Scientist: The target is a flavodoxin family protein from Campylobacter sputorum.

Target sequence: MRNLVIYASKTGNTKKVAMAIANSLGYELISVDEIENLNGVNNIIFGFYIDKGDMSDNAKRVALMIKNRKIGLFMTLGASANSDHAKECFSKAKDEFIKNGCEIGGEFFCQGAIDPELIAWMRANLGDKITPQKEEGWKNAASHPDKEDLKNAVLAFMDFN

Starting minibinder: NFASDFYDYLFELYGDELKKFGLEKELKKIMNELEEAEKKGESLDKVFKKVEKFIEKIEKLKQ

Predicted structure:
């Protein structure tokens, strides 16, 4: 009987959150790319990142296998977790699982580290239009997912069993 | 990754305008082009110019 944290990650942000959750619960950590089927799988906590408004294709492939069961969901993206964009992306993904007959037994999302080349481009091309609050947001994003994010991810699923 | 983060950032800044003026598909197309250029090791200058023009378009439409 297997309990899984299944994750899709490209730059390591989602994997970092997935590791924290899996270690906390004693769950097996597995990439979406290694999943062929869900035979013999008991509990599932599923993590994905956002690519241009949606979860990645390899995440979608595994999401389609998850039907008529309880599931925990977590997400990372390049926007602040407080932003309308982050909330909308998560809500869209959550609705897909609900449409597949799933019950959402826990949820979490946070900002991941932003590509340093993007930060450099924004400073070079948008720097005269950047408020101190925006600059501080970029510095904070570079450290994410941070210890507080990982703590909150663990808390979101601590009772998932 | 760079293109995904850029999409998220621009959507965070201009989400209302992107929806109001129907520009989401154009933004996604530009970001896909950026990602392809990056994969091929090509210069990103042309795509960055498209991003700059795209932002200018949004700013003018806001007025």
């Amino acid at each position: 009987m297997r309990n899984l944290v299944i994750y899709a990650s490209k730059t390591g942000n989602t994997k970092k959150v997935a590791m924290a959750i899996a270690n906390s619960l004693g769950y097996e950590l597995i990439s979406v790319d290694e999943i062929e089927n869900l035979n013999g799988v008991n509990n599932i906590i599923f993590g994905f990142y956002i690519d241009k408004g949606d979860m990645s294709d390899n995440a979608k492939r595994v999401a389609l296998m998850i039907k008529n069961r309880k599931i925990g969901l977590f997400m990372t993206l390049g926007a602040s977790a407080n932003s309308d964009h982050a909330k909308e992306c998560f809500s869209k993904a959550k609705d897909e699982f609900i449409k597949n007959g799933c019950e959402i037994g826990g949820e979490f999302f946070c900002q991941g580290a932003i590509d340093p080349e993007l930060i450099a481009w924004m400073r070079a091309n948008l720097g005269d239009k950047i408020t101190p609050q925006k600059e501080e947001g970029w510095k904070n994003a570079a450290s994410h997912p941070d210890k507080e994010d990982l703590k909150n991810a663990v808390l979101a699923f601590m009772d998932f069993n | 990754n760079f293109a995904s983060d850029f999409y998220d950032y621009l959507f965070e800044l201009y989400g209302d305008e992107l929806k109001k003026f129907g520009l989401e598909k154009e933004l996604k197309k530009i970001m896909n082009e950026l990602e392809e250029a990056e994969k091929k090791g090509e210069s990103l200058d042309k795509v960055f110019k498209k991003v700059e023009k795209f932002i200018e378009k949004i700013e003018k439409l806001k007025q």

Every structure and effect described here is a computational prediction, not a measurement.

For the first round, should I prioritize S4N with F11M when choosing binders to make?

Colleague: Yes, predicted binding rises, and this becomes the template, the design that further substitutions build on. Binder Ser4 hydrogen-bonds to the backbone of target Ile50, whereas the longer Asn4 meets target Asp51 and bonds to Lys52. Met11, like Phe11, rests against target His85. Either substitution could be responsible.

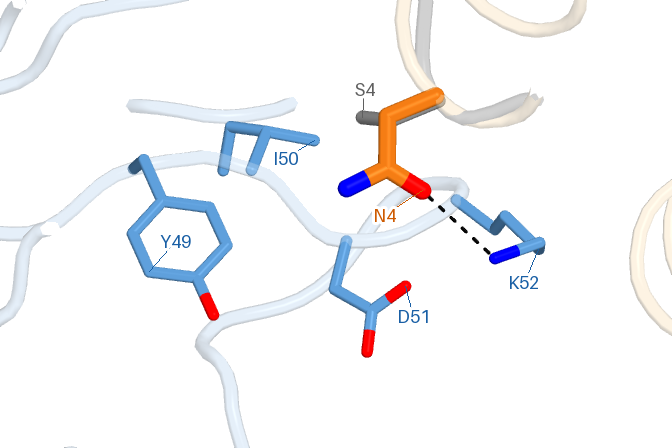
S4N beside target Ile50, Asp51 and Lys52, with the old side chain gray, the new one orange and target residues blue. Here and below, any dashes link polar atoms that lie close in one sampled model; the text follows the consensus of the predictions, so the two can differ.

Scientist: Does M11Y with N32L sacrifice binding strength?

Colleague: Yes, predicted strength drops, so the template stays. Binder Tyr11 still touches target His85 and Leu32 still touches target Lys52, though binder Lys28 loses that lysine. Such similar contacts leave the drop largely unexplained.

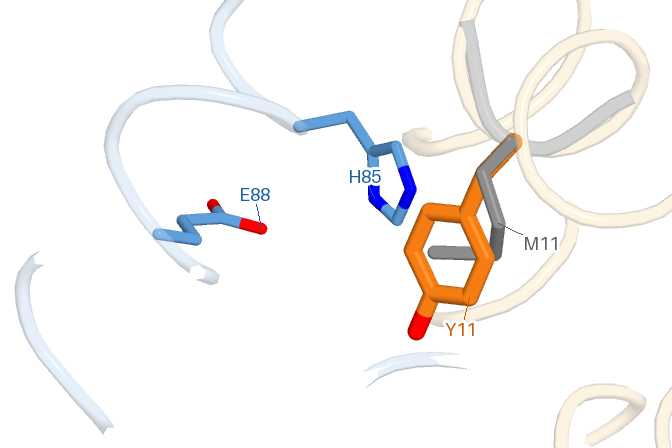
M11Y with target His85 and Glu88.

Scientist: Is F6Y with E12K favourable or unfavourable for binding?

Colleague: Strongly unfavourable in the prediction, with no reliable placement of the binder. In the template, Phe6 lies against target Leu118 and Trp121, while Glu12 bonds to the target's Ser80 backbone and pairs with its Lys134. A hydroxyl may suit that greasy patch poorly, and the reversed charge may repel Lys134.

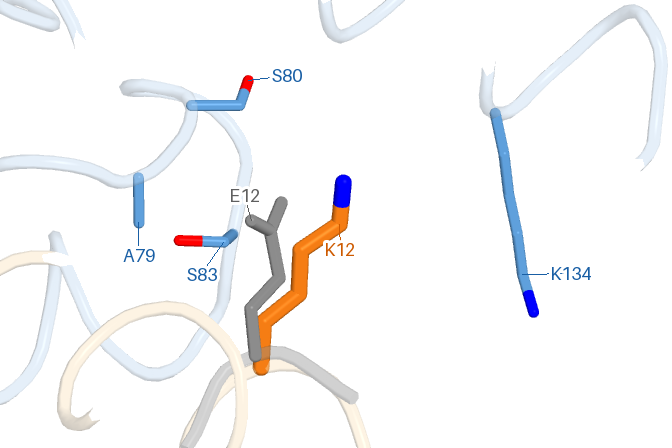
E12K with target Ala79, Ser80, Ser83 and Lys134.

Scientist: Should I prioritize E35L with E59L?

Colleague: No, predicted binding falls sharply, and the binding geometry becomes uncertain. Binder Glu35 forms salt bridges with target Lys10 and Lys52, and Glu59 touches target Lys129. Leucine offers those lysines no opposite charge, a plausible reason for the loss.

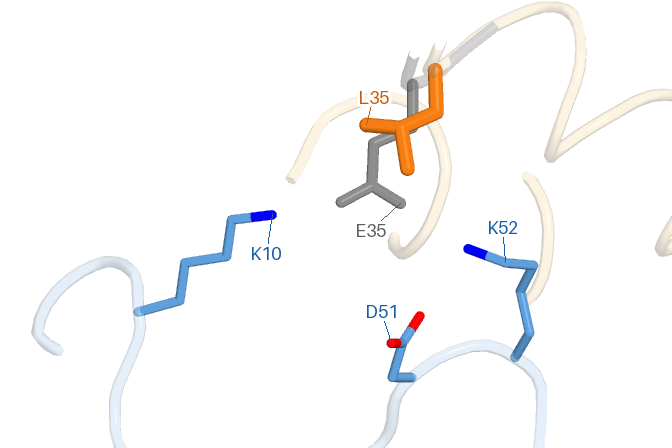
E35L with target Lys10, Asp51 and Lys52.

Scientist: Does combining Y7F, D8T and M11E sacrifice strength?

Colleague: Yes, a great deal of predicted strength, and no trustworthy complex emerges. All three template residues touch target His85, and binder Asp8 hydrogen-bonds to both that histidine and the target's Gly78 backbone. Disturbing this cluster probably hurts, but the three effects cannot be separated.

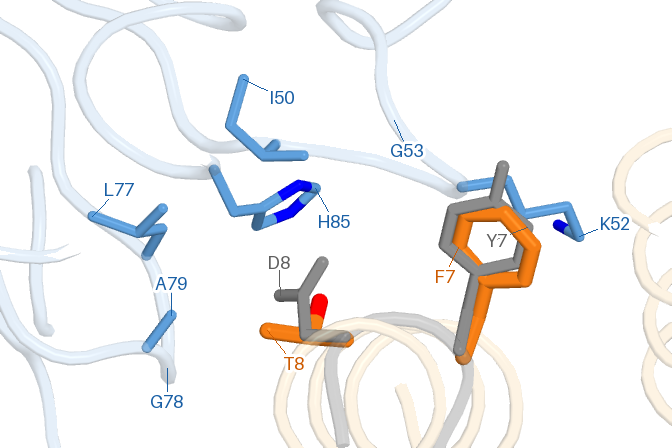
D8T and Y7F with target Lys52, Leu77, Gly78 and His85.

Scientist: Tell me whether D8N with V51I is favourable or unfavourable.

Colleague: Unfavourable, by a large computed margin. Binder Asn8 keeps the hydrogen bond to target His85 but loses the bond to Gly78 and the contact with Leu77. Binder position 51 only grazes target Trp121 either way, so I suspect the missing carboxylate: an amide replaces one accepting oxygen with a donor.

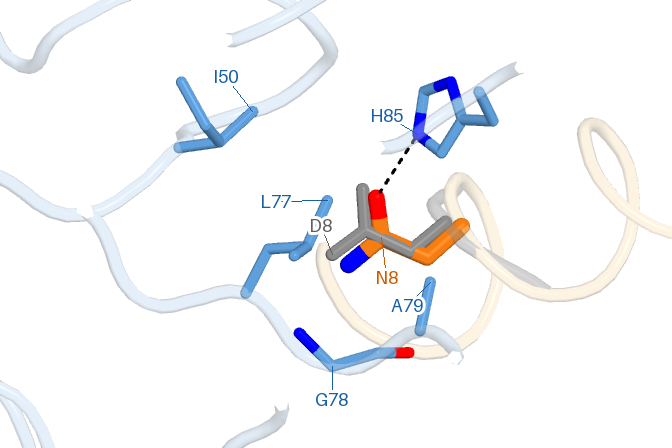
D8N with target Leu77, Gly78 and His85.

Scientist: Does F48L with E59A deserve priority?

Colleague: Not particularly; predicted binding is about the same, and the template stays. Binder Leu48 covers target Trp121 in place of Phe48, while Ala59 gives up the contact with target Lys129. Neither the ring at 48 nor the glutamate at 59 seems essential.

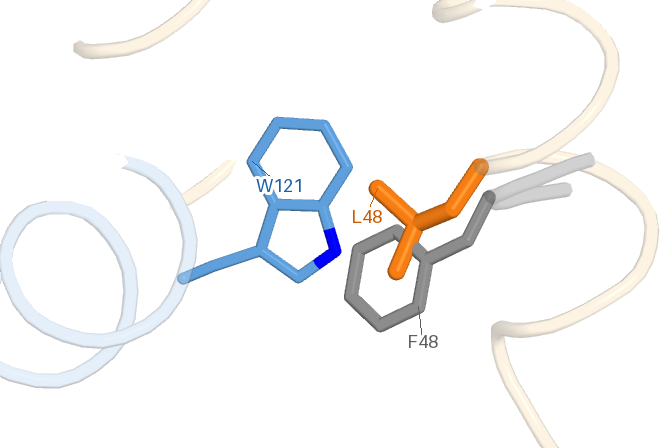
F48L with target Trp121.

Scientist: Does N1D with E12Q cost binding strength?

Colleague: No, modelled strength is preserved, though neither is carried forward. Binder Asp1 gains a salt bridge to target Lys10 but sits near the like-charged Asp51. Gln12 keeps the bond to target Ser80 while losing the bridge to Lys134. Gains and losses may cancel.

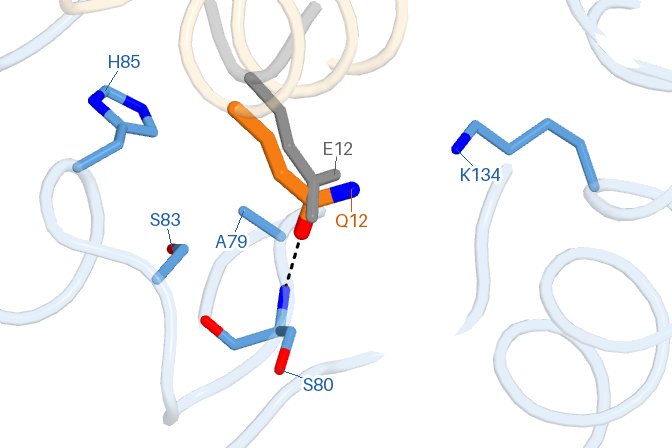
E12Q with target Ala79, Ser80, Ser83 and Lys134.

Scientist: Is Y7T with L13M favourable or unfavourable?

Colleague: Unfavourable, as predicted against the template. Binder Tyr7 spans target Lys52 and His85, whereas Thr7 reaches only the lysine. Position 13 hardly meets the target with either side chain, so the lost ring is the likelier cause.

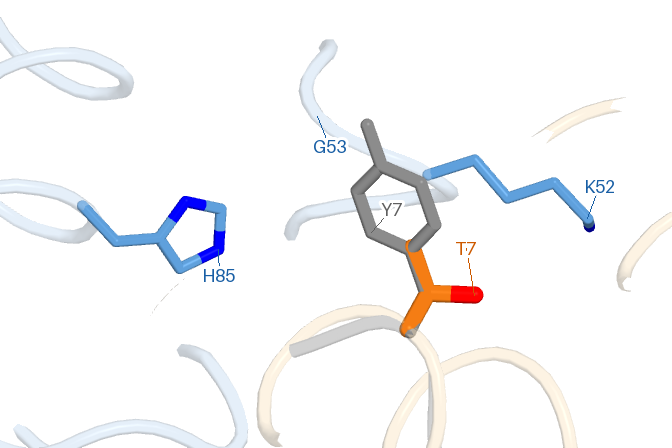
Y7T with target Lys52, Gly53 and His85.

Scientist: Should I prioritize N1G, G15F and E52F together?

Colleague: Yes, predicted binding rises, and this is the new template. Binder Gly15 has no lasting contact, but Phe15 lies across target Asp84, His85 and Glu88. Binder Phe52 settles against target Trp121 and Asn125, which Glu52 only brushes. Gly1 lets go of target Lys10. The rings probably help by burying more surface, though neither is tested alone.

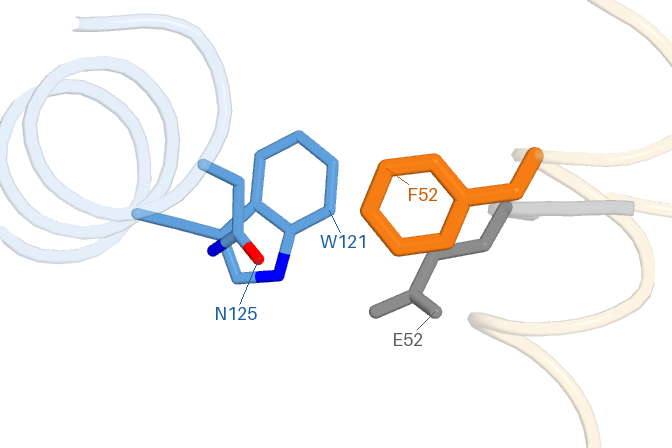
E52F with target Trp121 and Asn125.

Scientist: Does F15N with E35P sacrifice strength?

Colleague: Yes, the predicted loss is large. Binder Asn15 trades broad packing for a hydrogen bond to target Glu88. Pro35 abandons the salt bridges to target Lys10 and Lys52 and, lacking a backbone amide hydrogen, may also distort the binder's second helix.

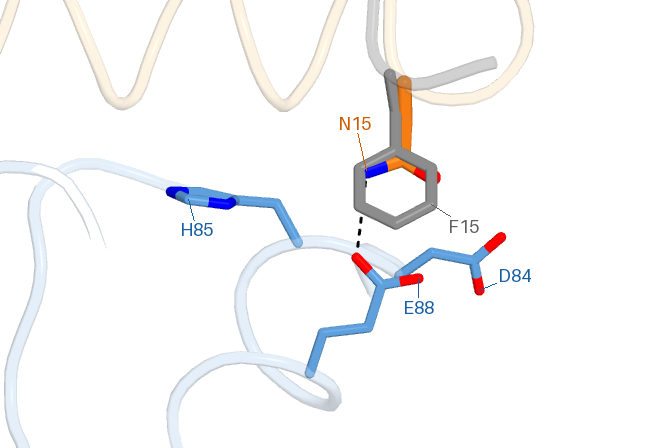
F15N with target Asp84, His85 and Glu88.

Scientist: Are D5F, N32E and F48Y together favourable or unfavourable?

Colleague: Unfavourable for predicted binding. Binder Phe5 touches target Gly78, Ala113, Ile114 and Asp115, but cannot make Asp5's hydrogen bond to the Asp115 backbone. Binder Phe2 also loses its backbone bond to that residue. Glu32 stays against target Lys52, while Tyr48 nearly leaves target Trp121. The extra packing apparently fails to repay these losses.

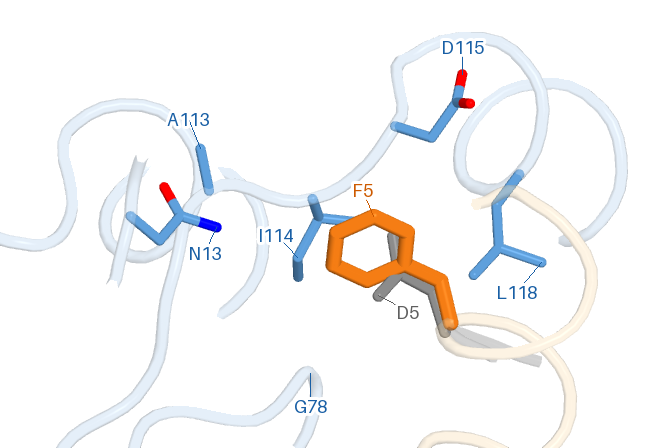
D5F with target Gly78, Ala113, Ile114 and Asp115.

Scientist: Should F15H with E38Y be a priority?

Colleague: No, computed binding falls. Binder His15 keeps Phe15's partners and adds a hydrogen bond to target Glu88. Tyr38 replaces a like-charge approach to target Glu117 with a hydrogen bond. These contacts look attractive and do not explain the result.

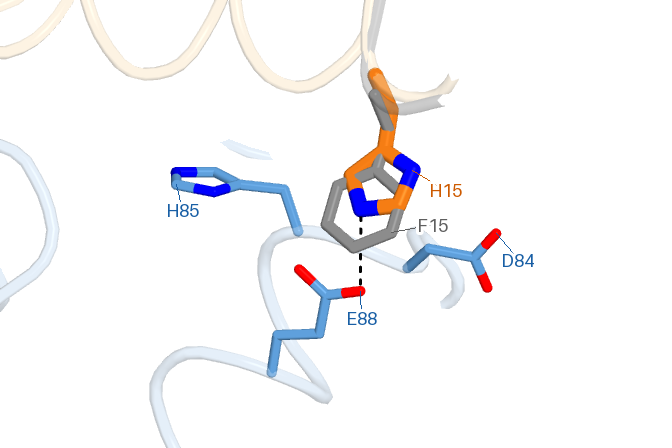
F15H with target Asp84, His85 and Glu88.

Scientist: Does A3V with M11L give up strength?

Colleague: Yes, predicted binding is far weaker. Binder Val3 loses Ala3's faint touch on target Lys52. Leu11 still meets target His85, but binder Asp8 no longer packs against it, and binder Asn4 and Lys28 also lose packing. Branched side chains may shift how the first helix sits.

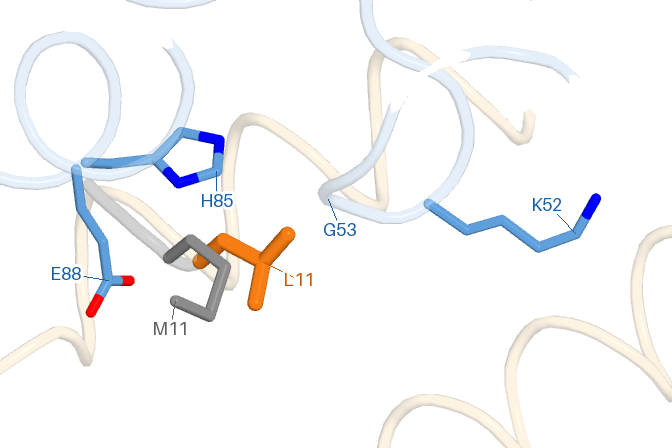
M11L with target Lys52, Gly53, His85 and Glu88.

Scientist: Is Y9F with E17I favourable or unfavourable?

Colleague: Favourable in the prediction, so both enter the template. Binder Tyr9 leans on target Met122, while Phe9 also reaches Leu126, Lys134 and Trp138. Dropping the hydroxyl may let the ring fit this largely nonpolar pocket better. Position 17 makes no lasting target contact either way, though an indirect effect is possible.

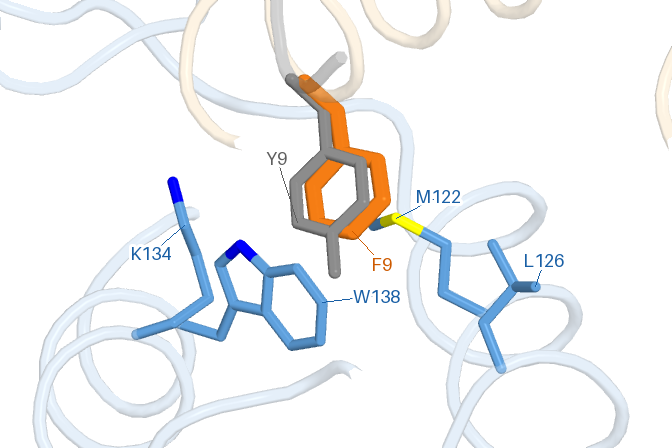
Y9F with target Met122, Leu126, Lys134 and Trp138.

Scientist: Should I prioritize L13E with K29E?

Colleague: There is no particular reason to; expected binding is essentially unchanged, and the template stays. Binder Glu13 gains a salt bridge to target Lys134 as Glu12 loses its own, seemingly an even swap. Position 29 stays off the interface.

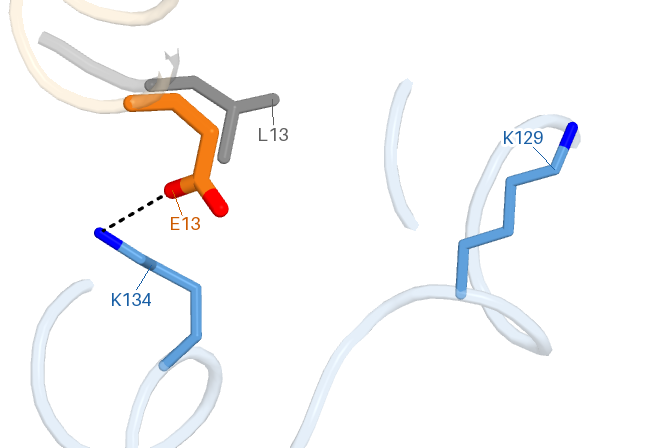
L13E with target Lys129 and Lys134.

Scientist: Which design comes out best overall?

Colleague: The template carrying N1G, S4N, Y9F, F11M, G15F, E17I and E52F. Its predicted binding is far better than the starting design's, and its interface is modelled with confidence.

Final sequence: GFANDFYDFLMELYFDILKKFGLEKELKKIMNELEEAEKKGESLDKVFKKVFKFIEKIEKLKQ

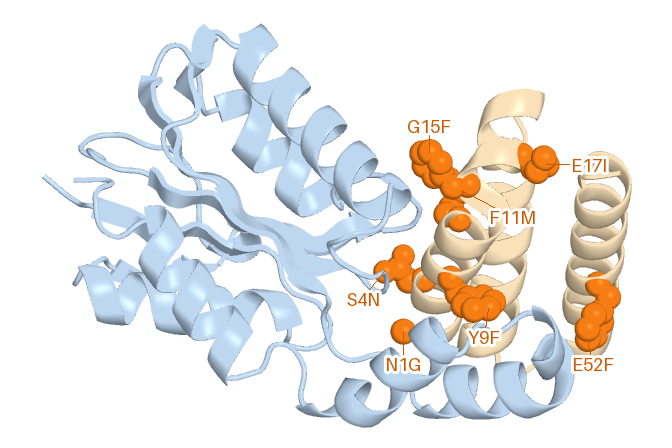
The final complex, with the target pale blue, the binder pale orange and side chains that differ from the start as orange spheres.

Scientist: What does this target want from a binder?

Colleague: The predictions favour a first helix that combines polar anchors with nonpolar packing. Binder Asn4, Asp5 and Asp8 hydrogen-bond to the backbone of target loops, and Asp8 also bonds to target His85. Binder Tyr7, Met11 and Phe15 surround that histidine. Phenylalanines at binder positions 2, 6, 9, 48 and 52 cover the target surface around Leu118, Trp121 and Met122, although leucine seems acceptable at 48. Binder Glu35 pairs with target Lys10 and Lys52, and Glu12 with target Lys134, with glutamine apparently tolerated at 12.

They argue against replacing binder Asp5, Asp8 or Glu35, shortening Tyr7, putting lysine at 12 or a polar residue at 15, and swapping Met11 for leucine, tyrosine or glutamate. Every round changes several residues at once, so each single-position preference remains an inference.